# Side-chain substitutions in a minibinder against a thioredoxin

The target is a thiol-disulfide isomerase/thioredoxin from Pseudomonadota.

Target sequence: MTFRHGRSATFAAMLAAALVPAAGQAADMVLRPWPAAQPTPALKLAGLDGQPWDLAQLRGKVVVVNFWASWCGPCVAELPVLGALAGRPAWRGKVAVVGVNYKESLDTIKDFTGARSIPYPILRDRSGDMFKAWTAGVMPTTILVDRQGRARWRSAGEIDAGDTGLQRSIDALLAE

Starting binder sequence: MSEAERELRRIVRDFLKAQDLEGVFEIRRSRESDNEYEASIYVFDDDGERVTRRTEIRARLTSRGRLQVFFEED

The two are predicted to dock like this:
């Protein structure tokens, strides 16, 4: 029985096979897969009017969940992108956008949204427990939930208005 | 001034305003990244005499030009 040290080349070959996404995929990698070991958390919160909102009731739709705060500059800067997604006619009845506000008072949220047109519901994460469960501690965070209620993709940081990756990922989830 | 530092200064002021807090802050560049800045925020009590809490906000500009805000409170 002979023992040989010559296995170093095997690791290099495996790495080369794994490394090169297609050109458009590098831009899309700002969306990361939801961690496979983490179940989809519950999302059940009150809206600004006090009415309950529950992710479990949105089966059949792709849901875009956005975590934000009024003091978070990049969160504010991406609001027009999220508003455009929510208003896209091709997605009417098929995609829901929801904003989850991090630990701000109702008065703070209403003052902020009263000065802005936000065409989707805002939920109150008064304790910050949903932020902790759904994010890696980064704002803004946007999560894509599929039509079966499973978290699939997570983007950490401001969404660039010129990046179509979010739109393409939503369309792919709708086509499943 | 870098974009990440400029945005962090704005975020800190907006945070204090949105929370109706009085405090002082200092901002420094992260030792781990040229595009990351850290703010330590020291919040005063109701009388303005003592620091009662400390909050950390970091802002990072990724290589793709995306701003990320990290928030931590003691």
């Amino acid at each position: 029985m002979t023992f040989r040290h010559g296995r170093s080349a095997t690791f290099a070959a495996m790495l080369a096979a794994a490394l090169v996404p297609a050109a458009g995929q590098a831009a899309d990698m700002v969306l990361r897969p939801w961690p496979a070991a983490q179940p989809t958390p519950a999302l059940k919160l009150a809206g600004l009017d006090g009415q309950p909102w529950d992710l479990a009731q949105l089966r059949g739709k792709v849901v875009v969940v956005n975590f934000w705060a009024s003091w978070c500059g990049p969160c504010v800067a991406e609001l027009p992108v999220l508003g455009a997604l929510a208003g896209r006619p091709a997605w009417r009845g098929k995609v829901a956008v929801v904003g989850v506000n991090y630990k701000e008072s109702l008065d703070t949220i209403k003052d902020f949204t009263g000065a802005r047109s936000i065409p989707y519901p805002i939920l109150r994460d008064r304790s910050g427990d949903m932020f902790k469960a759904w994010t890696a501690g980064v704002m803004p965070t946007t999560i894509l939930v599929d039509r079966q209620g499973r978290a699939r993709w997570r983007s950490a940081g401001e969404i660039d208005a010129g990046d179509t990756g979010l739109q393409r990922s939503i369309d792919a989830l709708l086509a499943e | 001034m870098s974009e990440a530092e400029r945005e962090l200064r704005r975020i800190v002021r907006d945070f204090l305003k949105a929370q109706d807090l009085e405090g002082v802050f200092e901002i420094r560049r992260s030792r781990e990244s040229d595009n990351e800045y850290e703010a330590s925020i020291y919040v005063f009590d109701d009388d303005g005499e003592r620091v009662t809490r400390r909050t950390e906000i970091r802002a990072r500009l990724t290589s793709r030009g995306r701003l990320q805000v990290f928030f931590e409170e003691d």

All structures and effects described here come from computed predictions, not from measurements.

## 1. Phe15 to Ile

Changing binder Phe15 to Ile is predicted to be strongly deleterious. In the starting design, which is the first working design, this residue of helix 1 rests against Trp71 in a target loop. The mutant cannot be placed on the target with confidence. Isoleucine is still hydrophobic, so the broad aromatic face may be what matters beside the indole ring.

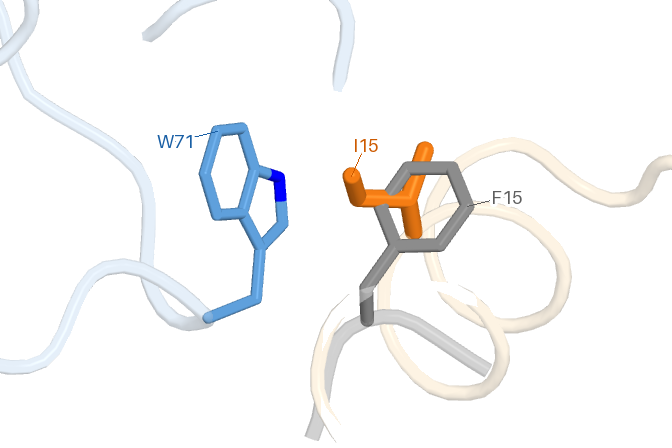
Binder Phe15 to Ile beside target Trp71, with the old side chain in gray, the new one in orange and the target in blue. Dashes in these pictures mark polar contacts in a single prediction; the text counts only contacts that most of the models share.

## 2. Val69 to Tyr

The mutant with Tyr in place of binder Val69 ranks far worse. On strand 5, the valine touches target Cys72 and Pro74 while its backbone hydrogen-bonds to that of target Met139. No reliable binding mode emerges with tyrosine, whose ring is probably too large for a site so close to the target's main chain.

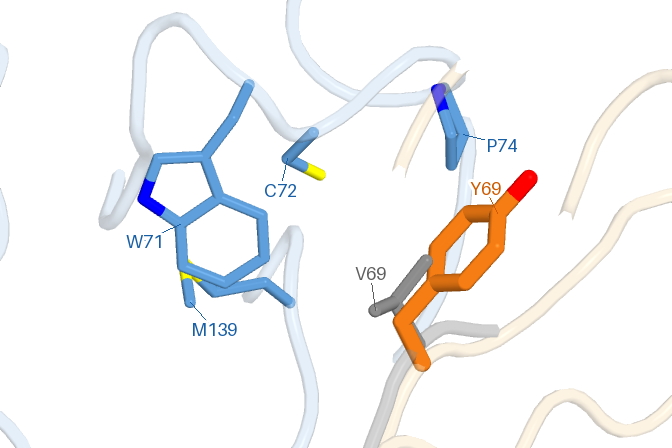
Val69 to Tyr, laid onto the earlier design's pose, with target Trp71, Cys72, Pro74 and Met139.

## 3. Ile11 to Val

Shortening binder Ile11 to Val is predicted to be deleterious. Like Phe15, the isoleucine projects from helix 1 onto target Trp71. Valine is only one carbon smaller, yet the modelled complex becomes uncertain, which suggests that the extra reach helps cover the tryptophan.

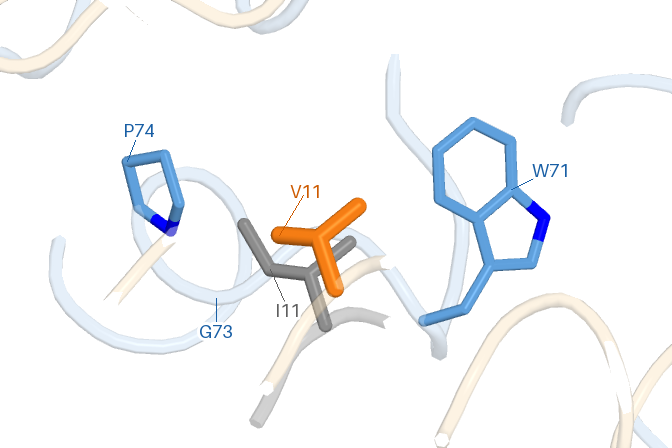
Ile11 to Val near target Trp71, Gly73 and Pro74.

## 4. Ile57 to Val and Gln68 to His

Together, the binder substitutions Ile57 to Val and Gln68 to His rank much worse. Ile57, on strand 4, only grazes target Trp71. Gln68, on strand 5, lies against target Val138 and hydrogen-bonds to the backbone of target Ala156. The mutant has no dependable pose, and either substitution, or both, could be responsible.

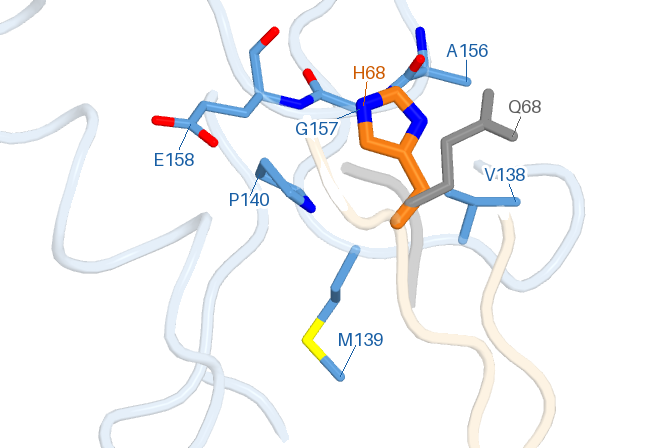
Gln68 to His, laid onto the earlier design's pose, with target Val138, Met139, Pro140 and Ala156 to Glu158.

## 5. Phe15 to Gln

Replacing binder Phe15 with Gln carries a large predicted penalty. A flexible, polar amide takes the place of the ring that meets target Trp71, and the binder's position becomes uncertain. Since isoleucine also fares badly, polarity alone is an unlikely explanation. Both mutants lack the aromatic surface.

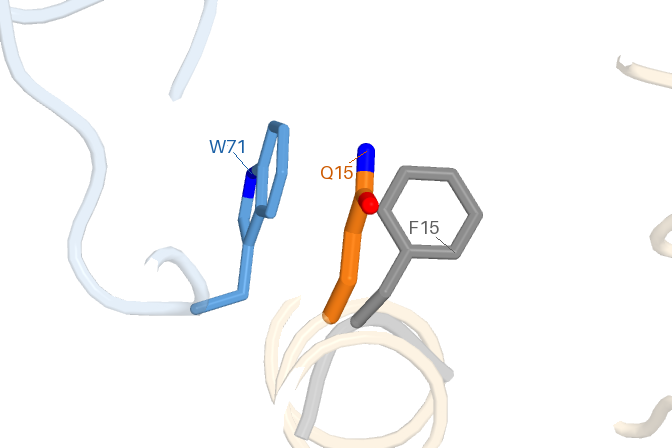
Phe15 to Gln, laid onto the earlier design's pose, beside target Trp71.

## 6. Val69 to Trp

Binder Val69 to Trp is predicted to be highly deleterious. As with tyrosine, no trustworthy complex is obtained. An indole probably cannot fit where valine meets target Cys72 and Pro74 without pushing strand 5 away from its backbone partner, target Met139.

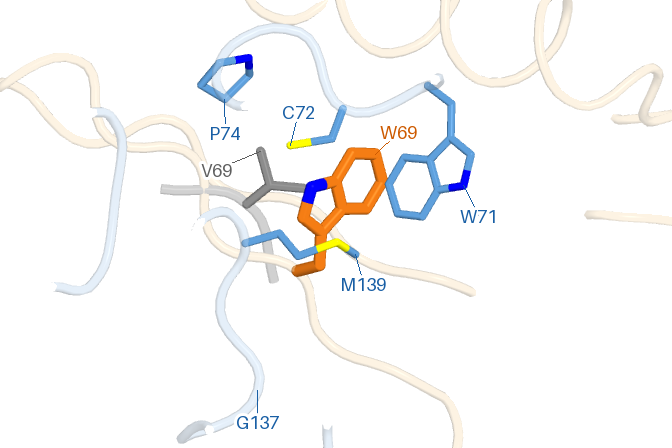
Val69 to Trp, laid onto the earlier design's pose, with target Trp71, Cys72, Pro74, Gly137 and Met139.

## 7. Phe71 to Val

Substituting Val for binder Phe71 is predicted to be strongly beneficial, and this mutant becomes the working design. The phenylalanine, on strand 5, contacts target Trp71 and Tyr102. Valine keeps both, adds target Phe131 and Met139, and forms a backbone hydrogen bond with target Gly137.

The smaller residue thus reaches more of the target. A likely reason is that the ring holds the strand off the surface, whereas a compact, beta-branched side chain suits a strand and lets its backbone come close enough to pair.

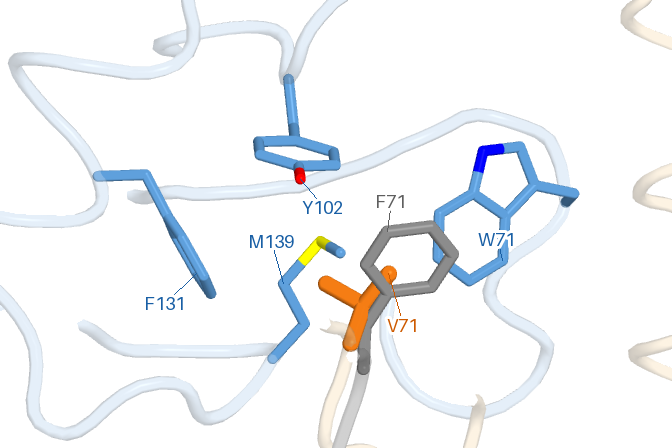
Phe71 to Val among target Trp71, Tyr102, Phe131 and Met139.

## 8. Gln68 to Leu

With binder Gln68 changed to Leu, the mutant ranks better and is carried forward. Leucine keeps the contact with target Val138 and trades the hydrogen bond to target Ala156 for nonpolar packing on that residue. Two other hydrogen bonds disappear, from binder Arg66 to target Ser155 and between the backbones of binder Leu67 and target Glu158. Covering this hydrophobic patch appears to be worth more than the polar contacts surrendered.

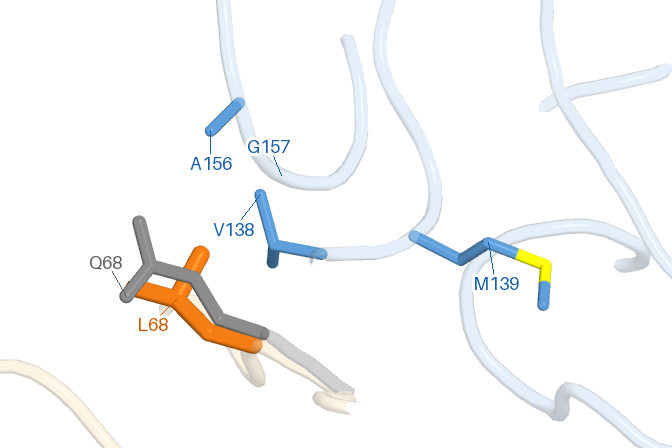
Gln68 to Leu with target Val138, Met139, Ala156 and Gly157.

## 9. Leu67 to Ile

Binder Leu67 to Ile is predicted to be neutral, so leucine stays. Either isomer at this strand 5 position leans on target Pro74, although in the mutant binder Ala18 loses contact with target Trp71. The proline seems to accept a nonpolar neighbor with either branching pattern.

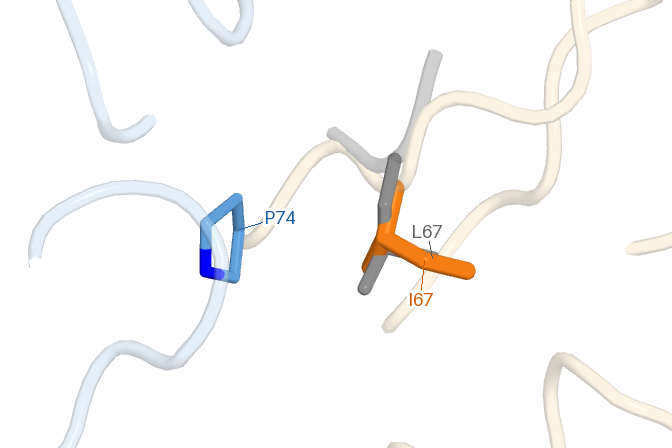
Leu67 to Ile beside target Pro74.

## 10. Gln19 to Met and Phe70 to Ile

The binder carrying both Gln19 to Met and Phe70 to Ile ranks far worse. On helix 1, methionine settles against target Lys103 and Glu104, which glutamine hardly reaches. On strand 5, isoleucine only brushes target Gly137 and Val138, where phenylalanine packs properly on Val138.

Binder Thr62 gains a hydrogen bond to target Asp28, but binder Arg66, Leu68 and Val71 lose target Val30, Ala156 and Phe131, respectively. Looser packing along strand 5 could explain the decline, though the two substitutions are not separated.

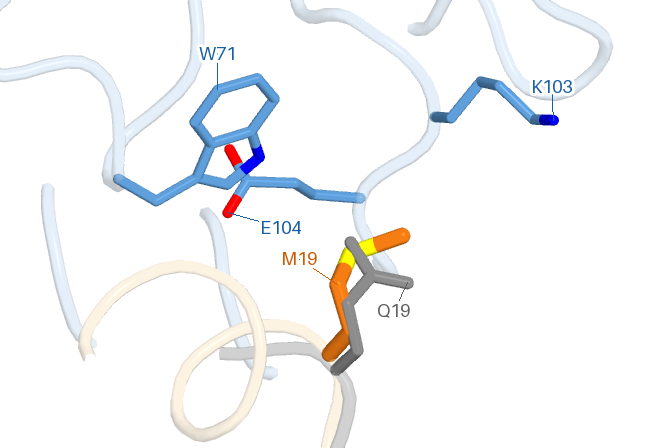
Gln19 to Met near target Trp71, Lys103 and Glu104.

## 11. Phe15 to Ser and Val69 to Leu

Combining binder Phe15 to Ser with Val69 to Leu is predicted to be severely deleterious. The binder shifts on the target. Serine still touches target Trp71, but offers little surface, and leucine keeps target Cys72 and the backbone bond to Met139 while losing Pro74.

Binder Ala18 moves from target Trp71 to Glu104, binder Leu67 also leaves Pro74, and binder Thr62 picks up target Asp28. The earlier Phe15 mutants make the missing ring a plausible cause, but the leucine may contribute too.

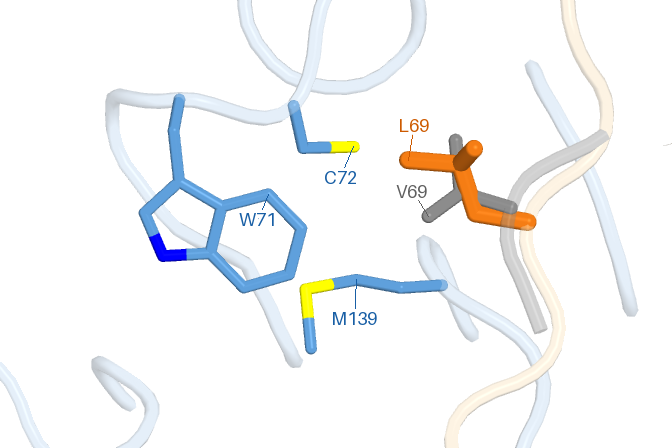
Val69 to Leu, with the old binder laid onto the new pose, near target Trp71, Cys72 and Met139.

## 12. Phe70 to Arg

An Arg in place of binder Phe70 ranks worse. The arginine lies against target Gly137 instead of Val138 and finds no salt bridge. As the binder repositions, its Arg66, Leu68 and Val69 part from target Val30, Ala156 and Cys72, respectively. The phenyl ring on Val138 may therefore help seat the whole strand, in keeping with the looser packing of the mutant containing Ile70.

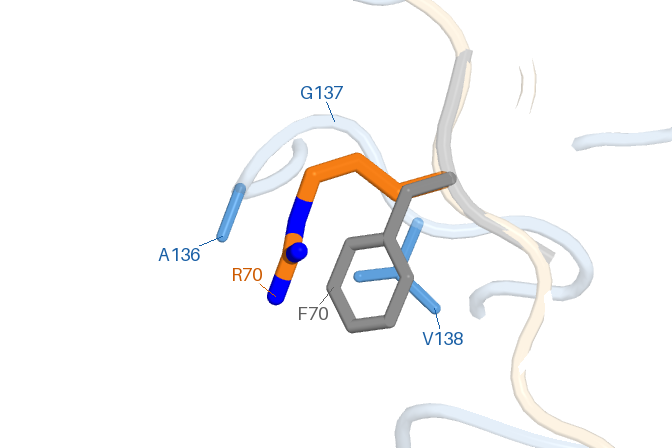
Phe70 to Arg, with the old binder laid onto the new pose, near target Ala136, Gly137 and Val138.

## 13. Arg64 to Ile

The predicted effect of binder Arg64 to Ile is neutral, and the substitution is not kept. This loop arginine barely reaches target Ala26 and Met29, and isoleucine makes equally faint contact with target Asp28 and Val30. Binder Ala18 also slips off target Trp71. In this working design, position 64 seems too peripheral for its charge to matter much.

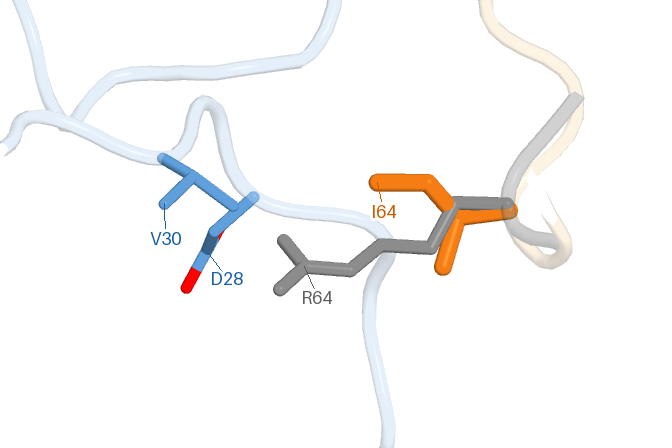
Arg64 to Ile, with the old binder laid onto the new pose, near target Asp28 and Val30.

## 14. Val71 to Ile

Enlarging binder Val71 to Ile leaves the ranking about the same, and valine is retained. Isoleucine preserves the packing on target Trp71, Tyr102 and Phe131 and the backbone bond to target Gly137, while binder Arg66 loses target Val30. The site evidently has room for one more carbon, although the bulkier phenylalanine suits it far less well.

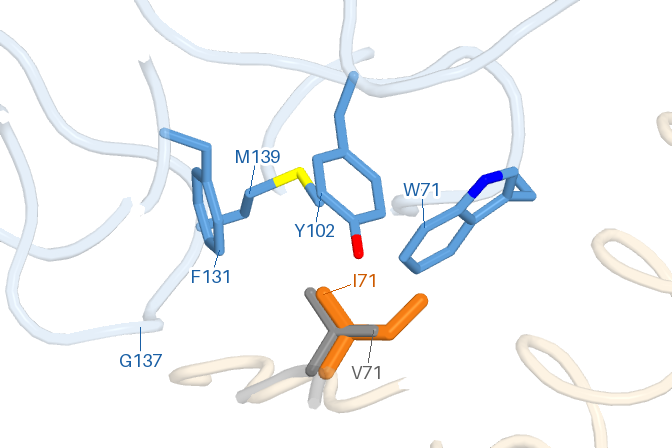
Val71 to Ile with target Trp71, Tyr102, Phe131, Gly137 and Met139.

## 15. Leu67 to Arg

Binder Leu67 to Arg is predicted to be deleterious. Arginine still touches target Pro74 and adds packing, a salt bridge and a backbone hydrogen bond with target Glu158. Binder Leu68 also gains target Gly157. These contacts do not explain the result. One possibility is that removing water from the charged groups costs more than their pairing returns, a cost that leucine and isoleucine avoid.

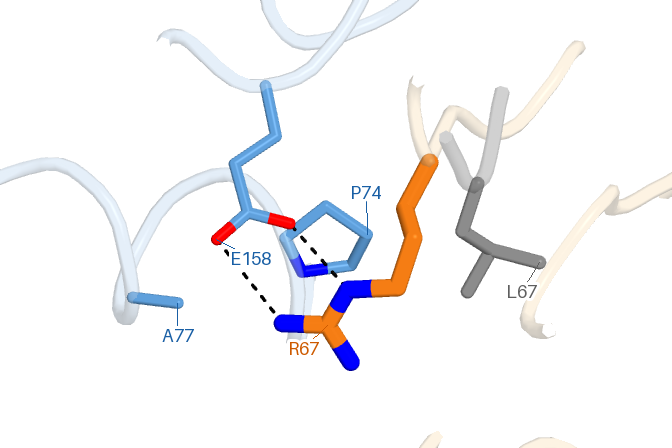
Leu67 to Arg near target Pro74, Ala77 and Glu158.

## 16. Val69 to Ile

Exchanging binder Val69 for Ile is predicted to be neutral, so the working design is unchanged. Isoleucine keeps target Pro74 and the backbone bond to Met139, and touches target Trp71 instead of Cys72. Binder Arg66 leaves target Val30 for a salt bridge with Glu158, and binder Leu67 loses Pro74. Set beside the tyrosine and tryptophan mutants, this points to a site that tolerates modest growth but not a large ring.

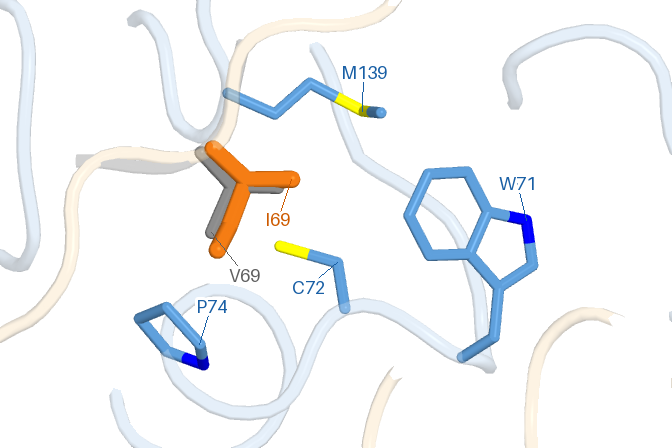
Val69 to Ile with target Trp71, Cys72, Pro74 and Met139.

## 17. Arg53 to His and Arg66 to His

The paired binder substitutions Arg53 to His and Arg66 to His are predicted to be beneficial, and both enter the working design. Loop position 53 has no persistent target contact with either residue. On strand 5, Arg66 touches target Val30 and Gly157 and hydrogen-bonds to the backbone of target Ala156, Gly157 and Glu158. His66 instead packs against and hydrogen-bonds to target Glu158 and Asp160.

Binder Arg64 now forms a salt bridge with Asp160, although binder Leu67 loses target Pro74 and binder Arg54 comes near the like charge of target Lys103. A better match to the acidic loop is a reasonable reading of the gain, but neither histidine is tested alone.

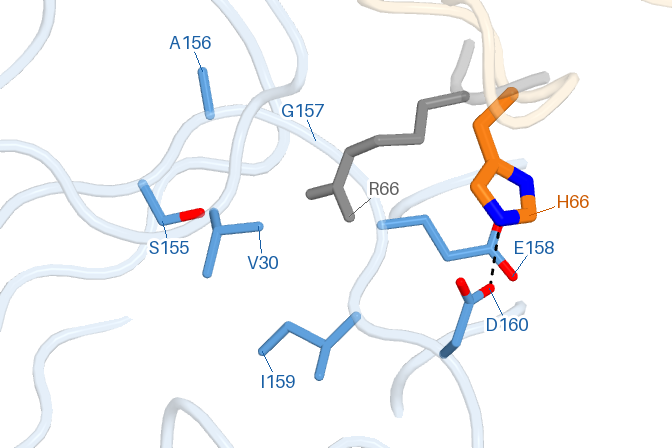
Arg66 to His with target Val30 and Ser155 to Asp160.

## 18. Arg64 to Asp and His66 to Asn

Changing binder Arg64 to Asp and His66 to Asn gives a mutant that ranks far worse. In the working design, Arg64 pairs with target Asp160 and hydrogen-bonds to the backbone of target Glu158, while His66 engages both residues. The mutant has no convincing placement. Aspartate would bring negative charge to an acidic loop, and asparagine may not reproduce the histidine's contacts, but their separate effects are unknown.

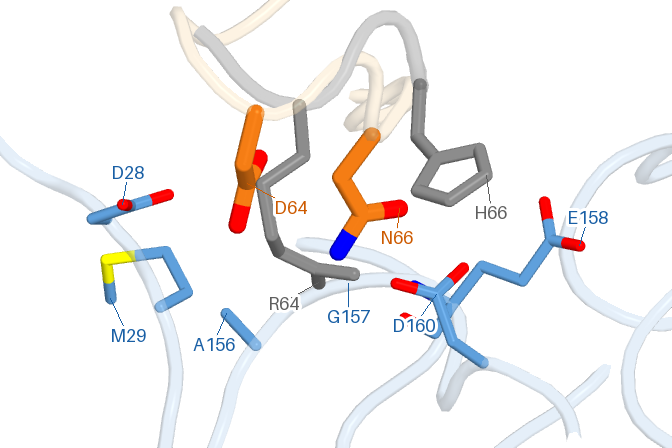
Arg64 to Asp and His66 to Asn, laid onto the earlier design's pose, with target Asp28, Met29, Ala156 to Glu158 and Asp160.

## The resulting design and what the target favors

The best design overall is mutant 17, which carries Arg53 to His, Arg66 to His, Gln68 to Leu and Phe71 to Val. It ranks far better than the start, and its interface is predicted with confidence.

Final binder sequence: MSEAERELRRIVRDFLKAQDLEGVFEIRRSRESDNEYEASIYVFDDDGERVTHRTEIRARLTSRGHLLVFVEED

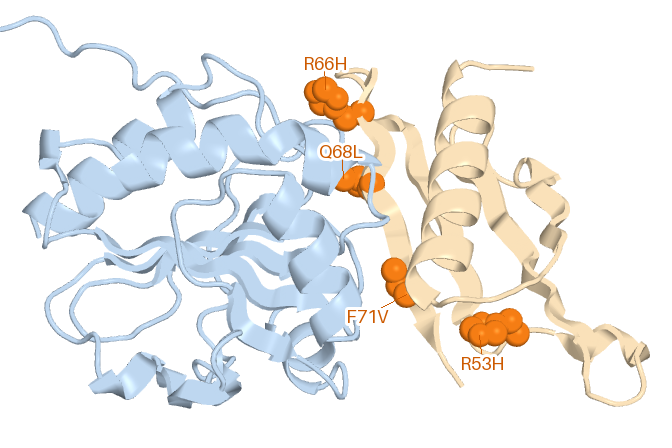
The final complex, with the target in pale blue, the binder in pale orange and the side chains that differ from the start as orange spheres.

The predictions favor a binder that surrounds target Trp71. Binder Ile11, Asp14, Phe15 and Ala18 meet it from helix 1, with Ile57, Val69 and Val71 contributing from the strands. Position 15 does best with its aromatic ring, and position 11 with the full length of isoleucine.

Strand 5 pairs with the target backbone at Met139 and Gly137 through binder positions 69 and 71. Both favor Val or Ile, and the aromatic residues tried there rank far worse. On the strand's other face, Leu68 and Phe70 provide the preferred hydrophobic cover for target Val138, with Leu68 also reaching target Ala156. Arginine is best avoided at binder positions 67 and 70, even though it forms a salt bridge at 67.

At the edges, the favored design is polar. Binder Arg64 and His66 face target Glu158 and Asp160, and binder Glu73 pairs with target Lys103. Evidence on these individual positions is weaker, but it argues for keeping hydrogen-bond donors and positive charge beside the acidic loop and against adding a carboxylate there.